The binder covered a surface made of two helical stretches and their adjoining loops, where hydrophobic side chains lay among charged ones. This surface belonged to the target, a predicted transcriptional regulator from Halomicrobium zhouii, or possibly one domain of it.

Target sequence: MGMDRLADQVEKERRDVAIFRAVIEHGPIDIASLAAETDLPEHKVRQSVRMLENDGVVEPSQQGTVPPADVEDQVAAINEGVDHLVDRVEELRSVFSEDVQD

The binder was a nanobody of 117 residues, which began without a reliably modelled pose.

Starting sequence: QVQLQESGGGLVQPGGSLRLSCAASGSTVSTNLVGWYRQAPGKQREPVAISNVDGRTNYAEPVKGRFTISRDNAQNKVYLQMNSLKPEDTAVYYCWLLRIETLRISWGQGTQVTVSS

Here is the predicted structure of the unmutated complex.
């Protein structure tokens, strides 16, 4: 059923955000320490870290995973995009509410 | 909500030193990621230094060994000690604070540093 796939995707996003937050807070940090910090299995942490590295959101180092050199730009861009999407959703909700009353 | 105020900029000769200060209010330095970036006129902004919650630091290559970021959690301040200054260090320096719990960044207003003979 499509809800099972959606639930799996949402859970993956939650893991990715939790790991990103831990890298920002504690980096350099290794996989075992990330797993302990996030209460996640090491294999899920390793998978998430590889994907975040591929996206340029975290970086590898000899002492573990670190925030990128431009972390402030990356976070600012993400927040700007999220705020824009929230505004679009609120606009859509307003239109539907108006149409329902009319 | 979060406010950051930089100070300590000015005019200095090559080889000189300056210490920038950033006073934070509305959020705590001790529990958040803090850093500095700079921007010269007509150029893209660039990172300078980052300090993690546990006090680990990272520096951009052009400033490594010359600049030191530090924090004073009791006074809720962030510092940038700049030694061996060069003309290419001339820029507006901004502090920033990343709130870990919300992943939101606050930016300071900037302080001008000019290195000129």
């Amino acid at each position: 059923m499509g809800m099972d796939r959606l639930a799996d995707q949402v859970e993956k996003e939650r893991r990715d955000v939790a790991i990103f937050r831990a890298v920002i807070e504690h980096g350099p940090i290794d996989i075992a320490s990330l797993a302990a910090e996030t209460d996640l299995p090491e294999h899920k942490v390793r998978q998430s870290v590889r994907m975040l590295e591929n996206d340029g959101v975290v970086e590898p180092s000899q002492q573990g995973t670190v925030p990128p050199a431009d972390v402030e730009d990356q976070v600012a861009a993400i927040n700007e995009g999220v705020d824009h999407l929230v505004d679009r959703v609120e606009e859509l909700r307003s239109v539907f509410s108006e149409d329902v009353q009319d | 909500q979060v406010q950051l105020q930089e100070s300590g900029g000015g005019l200095v000769q090559p080889g000189g030193s300056l210490r920038l200060s950033c006073a934070a209010s509305g959020s705590t330095v001790s529990t958040n990621l803090v850093g500095w970036y700079r921007q010269a006129p007509g150029k893209q902004r660039e990172p300078v230094a980052i300090s993690n919650v546990d006090g680990r630091t990272n520096y951009a290559e052009p400033v490594k060994g010359r600049f030191t970021i530090s924090r004073d959690n009791a006074q809720n301040k962030v510092y940038l000690q700049m030694n061996s200054l060069k003309p290419e260090d001339t820029a507006v320096y901004y502090c920033w604070l990343l709130r870990i719990e919300t992943l939101r960044i606050s930016w300071g207003q900037g302080t001008q540093v000019t290195v000129s003979s």

Residues are numbered sequentially along each chain, not by an antibody scheme. However plausible they seem, all structures and binding effects here were computed rather than measured. Each variant was built on the best design so far, the current lead, and compared with it.

## Variant 1: G55D

According to the prediction, G55D made the binder better at holding the target. The complex now had a credible pose, yet D55, in CDR2, made no lasting contact, so contacts do not explain the gain. Replacing a flexible glycine may have steadied the loop. This variant became the current lead.

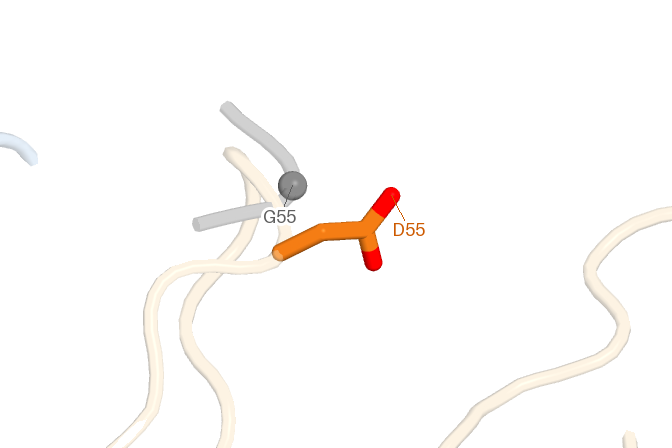
G55D, with no target residue near enough to draw; close-ups show old side chains in gray, new ones in orange and target residues in blue. Each close-up shows one of several predicted models, with close polar atoms joined by dashes; the text counts only contacts that most of the models share.

## Variant 2: L33N/N52D

With L33N/N52D introduced, we saw much looser predicted binding. In the lead, L33 of CDR1 rested against target V71, and N52 of CDR2 hydrogen-bonded to the backbone of target G27. The variant could not be placed reliably. Either a polar group at a hydrophobic contact or the loss of an amide hydrogen-bond donor could have been responsible.

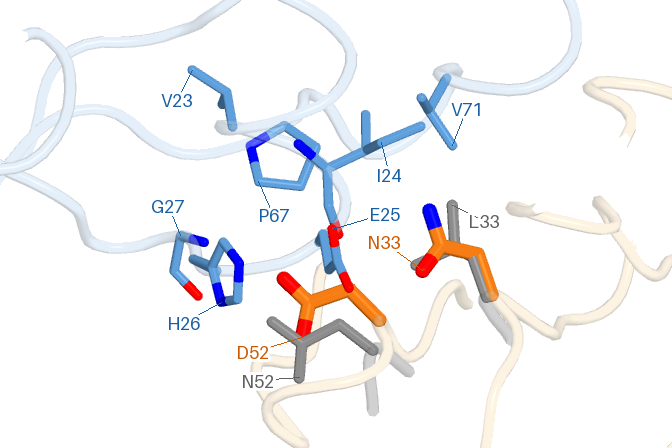
L33N/N52D laid onto the lead's pose, near target I24, G27 and V71.

## Variant 3: N58R/L98P

Once N58R/L98P was made, the modelled binder gripped the target far more loosely. N58 of CDR2 had hydrogen-bonded to the backbone of target P67 and touched target A69, while L98 of CDR3 lay against target I24 and V75. No dependable pose remained. Arginine may have been too long, or proline may have distorted CDR3.

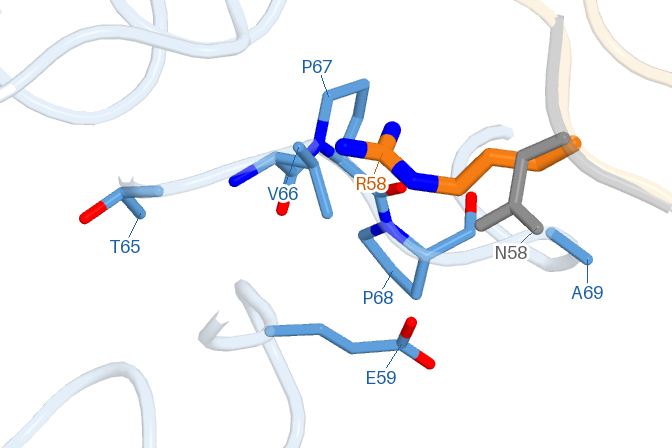
N58R laid onto the lead's pose, near target P67, P68 and A69.

## Variant 4: N58P/L103I

The predicted change in binding for N58P/L103I was a large decrease, and the pose became uncertain. Proline could not offer N58's hydrogen bond to target P67. In CDR3, L103 had leaned on target R21 and bonded through its backbone to target N79, an arrangement that isoleucine's earlier branching might have disturbed. The two effects could not be separated.

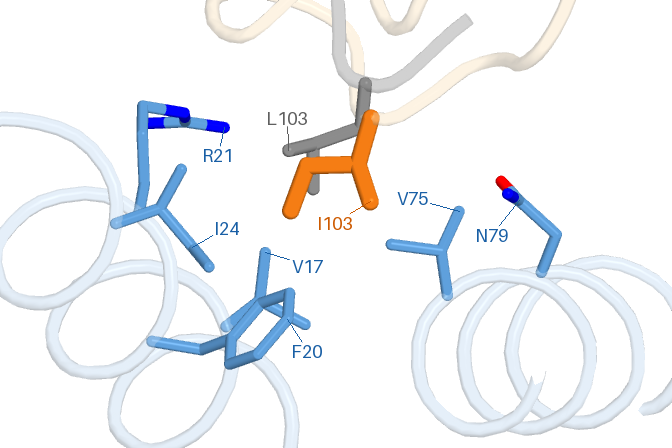
L103I, with target V17, F20, R21, V75 and N79.

## Variant 5: L33M

The L33M variant was predicted to bind about as well as the current lead. Methionine kept leucine's contact with target V71 and also reached target I24 and P67. A flexible hydrophobic side chain apparently suited this spot, but touching more residues brought no clear benefit, and leucine stayed.

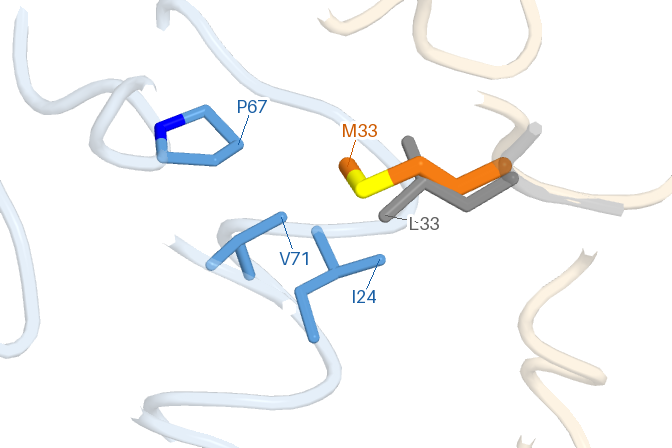
L33M, with target I24, P67 and V71.

## Variant 6: V53T

What V53T produced was weaker predicted binding. V53, in CDR2, had nestled against target E25, and with threonine the pose was no longer secure. Threonine has nearly valine's shape but trades a methyl for a hydroxyl, so this contact may depend on a close nonpolar fit. Even a glutamate offers hydrocarbon surface along its stem.

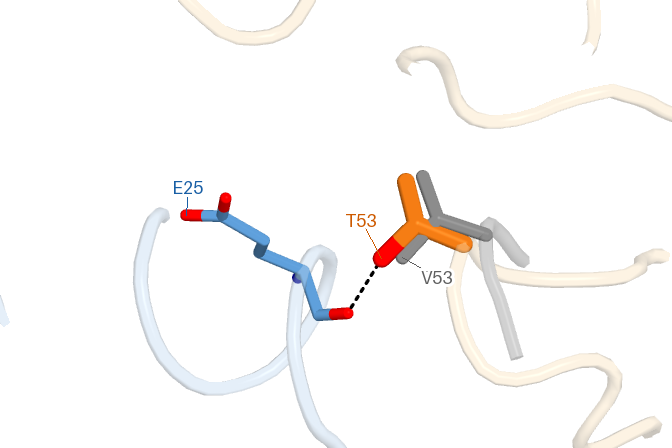
V53T beside target E25.

## Variant 7: L98N/L103A

According to the prediction, L98N/L103A made the binder far worse at holding the target, leaving no trustworthy pose. Asparagine put a polar amide where L98 had met target I24 and V75, and alanine removed most of the side chain that had lain against target R21. Both reduced the hydrophobic surface of CDR3, a plausible shared cause.

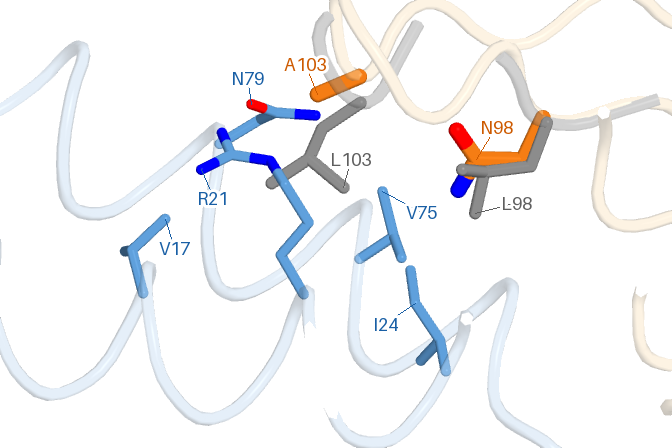
L98N/L103A laid onto the lead's pose, near target R21, I24, V75 and N79.

## Variant 8: W96K

Introducing W96K gave much looser binding in the model. The broad ring of W96, at the base of CDR3, had covered target V71 and E72, and without it the binder had no settled placement. Lysine might seem a natural partner for a glutamate, but its charge apparently could not replace the ring's packing.

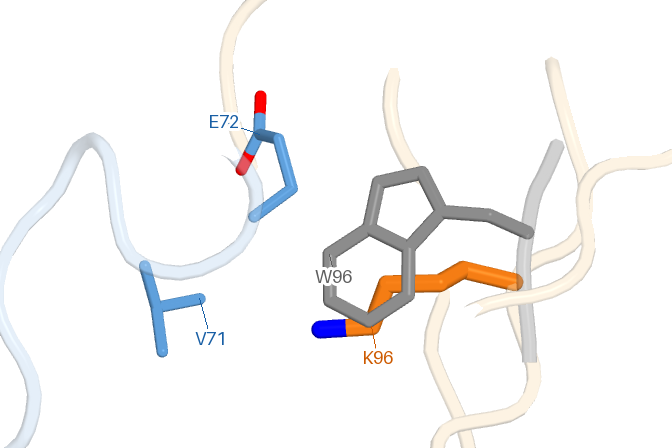
W96K, with target V71 and E72.

## Variant 9: N52S

Once N52S was made, the binder's predicted grip was far weaker, and its pose was in doubt. Serine can form hydrogen bonds, but it is shorter than asparagine and may not have reached the backbone of target G27. This single substitution showed how sensitive binder position 52 was.

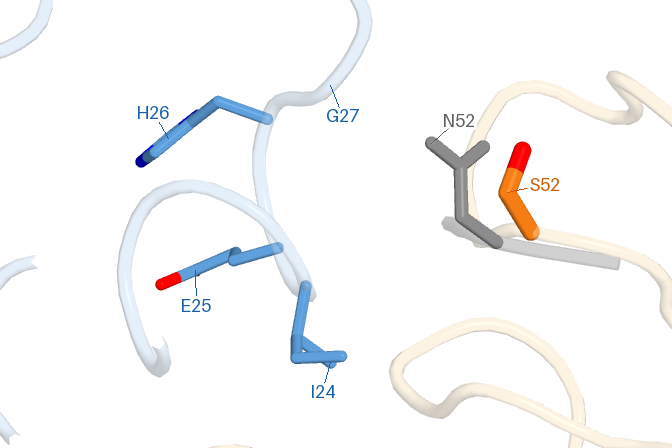
N52S, with target I24, E25, H26 and G27.

## Variant 10: V53I/I100P

For V53I/I100P, computed binding decreased, and no convincing pose emerged. I100 of CDR3 had lain against target R21 and E25, with a backbone hydrogen bond to that arginine. Proline restricts the backbone and may have upset this arrangement. Alternatively, the extra carbon at binder position 53 may have crowded target E25.

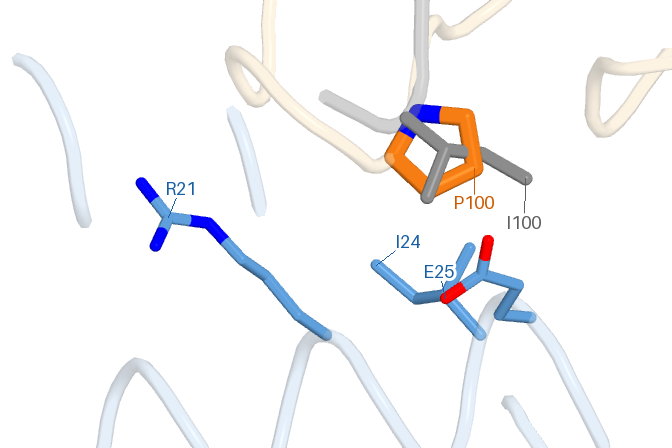
I100P, with target R21, I24 and E25.

## Variant 11: N52V/E101M

The N52V/E101M variant was expected to bind far less avidly than the current lead, and its placement was unreliable. Valine's side chain could not reproduce the hydrogen bond to target G27. E101, in CDR3, had only grazed target R21, which made position 52 the likelier cause, though this pair alone could not establish it.

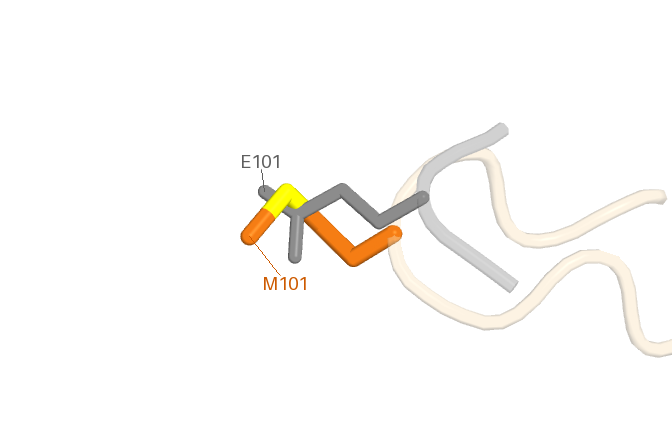
E101M laid onto the lead's pose, with no target residue near enough to draw.

## Variant 12: I100R/L103H

What I100R/L103H produced in the model was much weaker binding, without a dependable pose. Both original side chains had packed against target R21. Arginine brought a like charge near it, and histidine put a polar ring in place of leucine. Either could have spoiled the nonpolar packing along this helix.

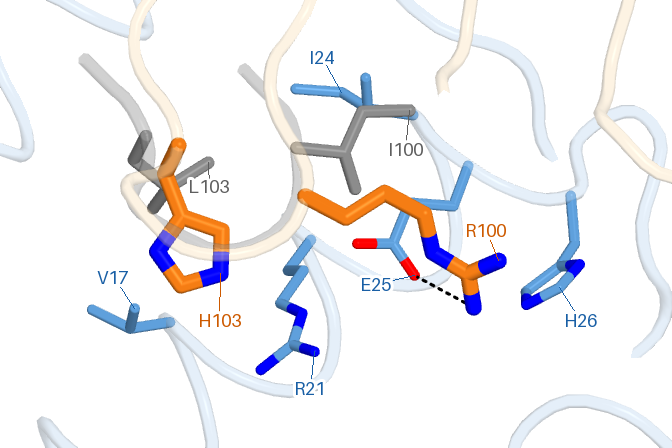
I100R/L103H, with target V17, R21, I24 and E25.

## Variant 13: N52V

According to the prediction, N52V alone made the binder far worse at holding the target. The pose again became uncertain, so E101M had not been needed for the earlier loss. Together with the serine result, this suggested that the backbone of target G27 called for a hydrogen-bond donor with asparagine's reach.

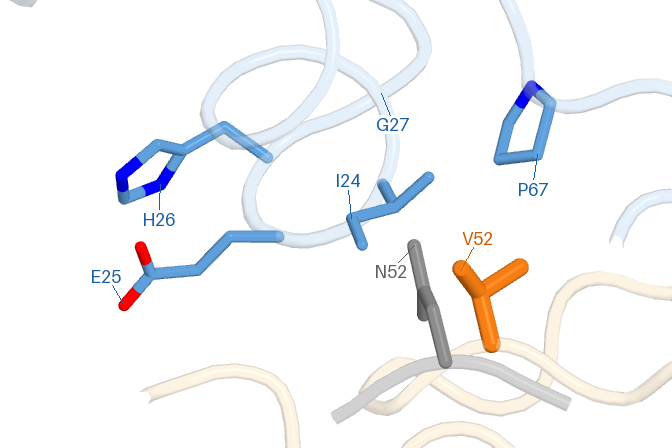
N52V, with target E25, H26, G27 and P67.

## Variant 14: Y59S

With Y59S introduced, predicted binding held steady. Y59, in CDR2, had only brushed target A69. Serine made no persistent contact, and the neighbouring binder residue N58 also stopped packing against that alanine. This edge of the interface seemed to contribute little, and the lead kept its tyrosine.

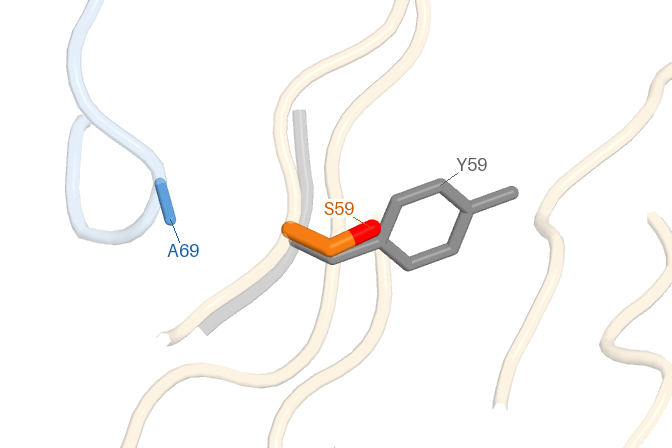
Y59S beside target A69.

## Variant 15: L33Y/W96Y

Once L33Y/W96Y was made, the modelled grip loosened greatly, and no reliable pose was found. Both original residues had touched target V71. Tyrosine is bulkier and more rigid than the leucine or methionine tolerated at binder position 33, yet smaller than tryptophan at 96. Crowding, lost coverage or both may have been at work.

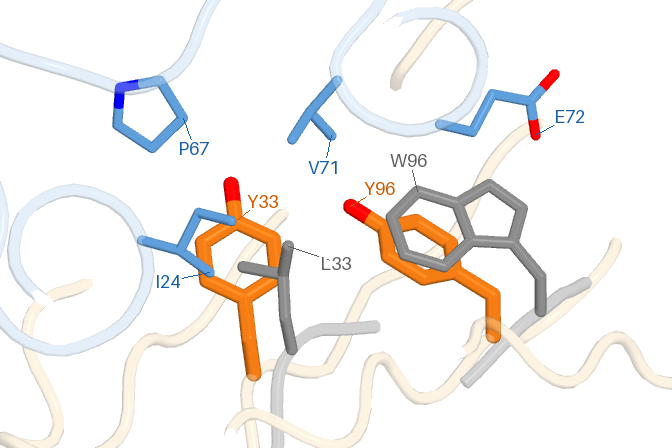
L33Y/W96Y, with target I24, P67, V71 and E72.

## Variant 16: R56Q/I100Y

The predicted effect of R56Q/I100Y was a decrease in binding, with the pose left unresolved. R56 of CDR2 had lain against target P28 and hydrogen-bonded to its backbone, which the shorter glutamine may not have reached. Tyrosine might also have fitted poorly where I100 met target R21 and E25. The lead still carried only G55D.

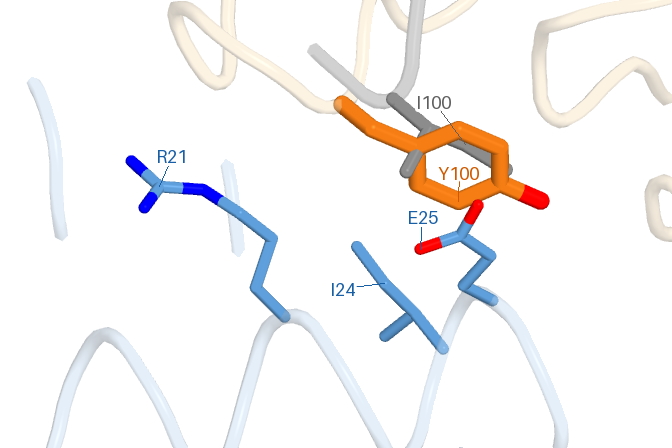
I100Y, with target R21, I24 and E25.

## Variant 17: D54E/I105S

The D54E/I105S variant was predicted to bind far more avidly than the current lead. In CDR2, D54 had scarcely reached target E25 and H26, whereas glutamate, one carbon longer, hydrogen-bonded to the histidine. In CDR3, I105 had packed against target E72 and V75, and serine instead hydrogen-bonded to that glutamate.

Other contacts shifted too. Binder W96 gained a hydrogen bond to target E72, and binder L33 now met target I24. The binder's R45 lost its salt bridge to target E72, while its P47 and I50 drew away from target A69 and P67, respectively. The new hydrogen bonds plausibly outweighed these losses, though neither substitution could be credited alone. Both were carried forward.

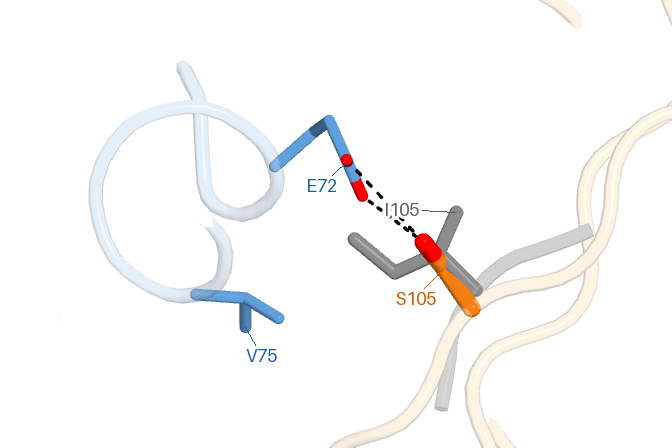
I105S, with target E72 and V75.

## Variant 18: L103F/R104G

What L103F/R104G produced was tighter predicted binding. In the updated lead, L103's only steady contact was its backbone hydrogen bond to target N79. Phenylalanine kept this bond and spread against target V17, F20, R21, V75 and I78, suggesting that a large nonpolar ring suited the surface between the helices.

Neither arginine nor glycine at binder position 104 made a lasting contact, though glycine may have helped the loop adjust, so the gain belongs to the pair. Elsewhere, the binder's Y37, P47 and E54 gained packing against target D70, A69 and H26, respectively. Both substitutions were kept.

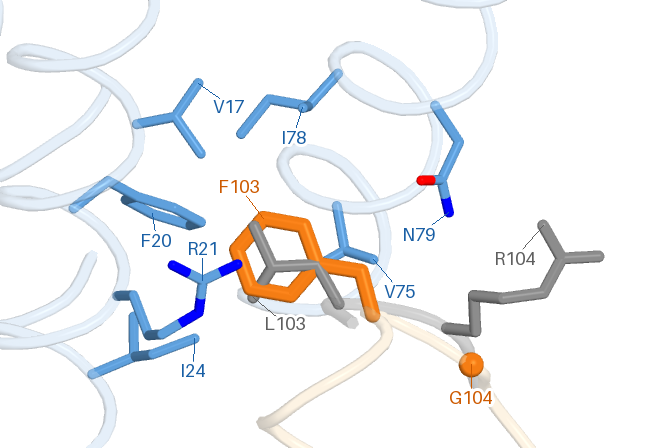
L103F/R104G, with target V17, F20, R21, V75, I78 and N79.

## What the predictions favored

The best design overall combined D54E/G55D/L103F/R104G/I105S. It was predicted to bind far better than the starting nanobody, with moderate confidence in the modelled interface.

Final sequence: QVQLQESGGGLVQPGGSLRLSCAASGSTVSTNLVGWYRQAPGKQREPVAISNVEDRTNYAEPVKGRFTISRDNAQNKVYLQMNSLKPEDTAVYYCWLLRIETFGSSWGQGTQVTVSS

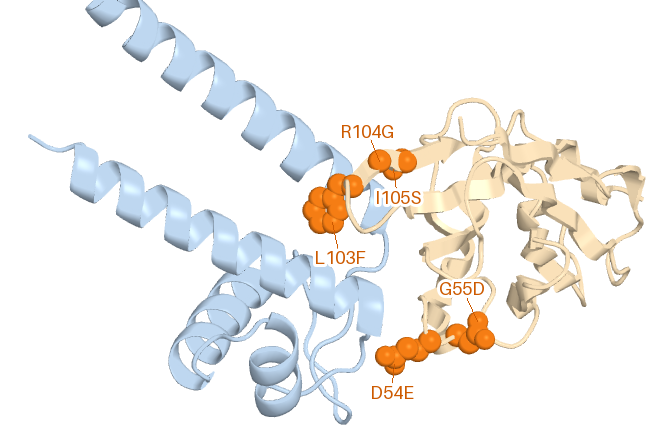
The final complex, with the target in pale blue, the binder in pale orange and side chains that differ from the start as orange spheres.

Along the target's helices, the predictions favored hydrophobic side chains: binder L33 against target I24, L98 against target V75, I100 against target R21, I24 and E25, and F103 between the helices. Methionine was also tolerated at binder position 33.

Around the target's E25 to P28, they favored precise reach from CDR2. The binder's N52 and R56 bonded to the target backbone, its V53 packed against target E25, and its E54 bonded to target H26. Aspartate was preferred to glycine at binder position 55, despite making no steady contact.

At target E72, they favored a broad ring and neutral hydrogen-bond donors, supplied by binder W96 and S105. The binder's framework completed this side, with Y37, P47 and W107 against the target's A69 to E72 stretch.

The clearest things to avoid, each tested alone, were serine or valine at binder position 52, threonine at 53 and lysine at 96. Proline at 98 or 100, and polar or charged replacements for the hydrophobic residues at 33, 98, 100 and 103, were also disfavored, although that evidence came only from paired substitutions.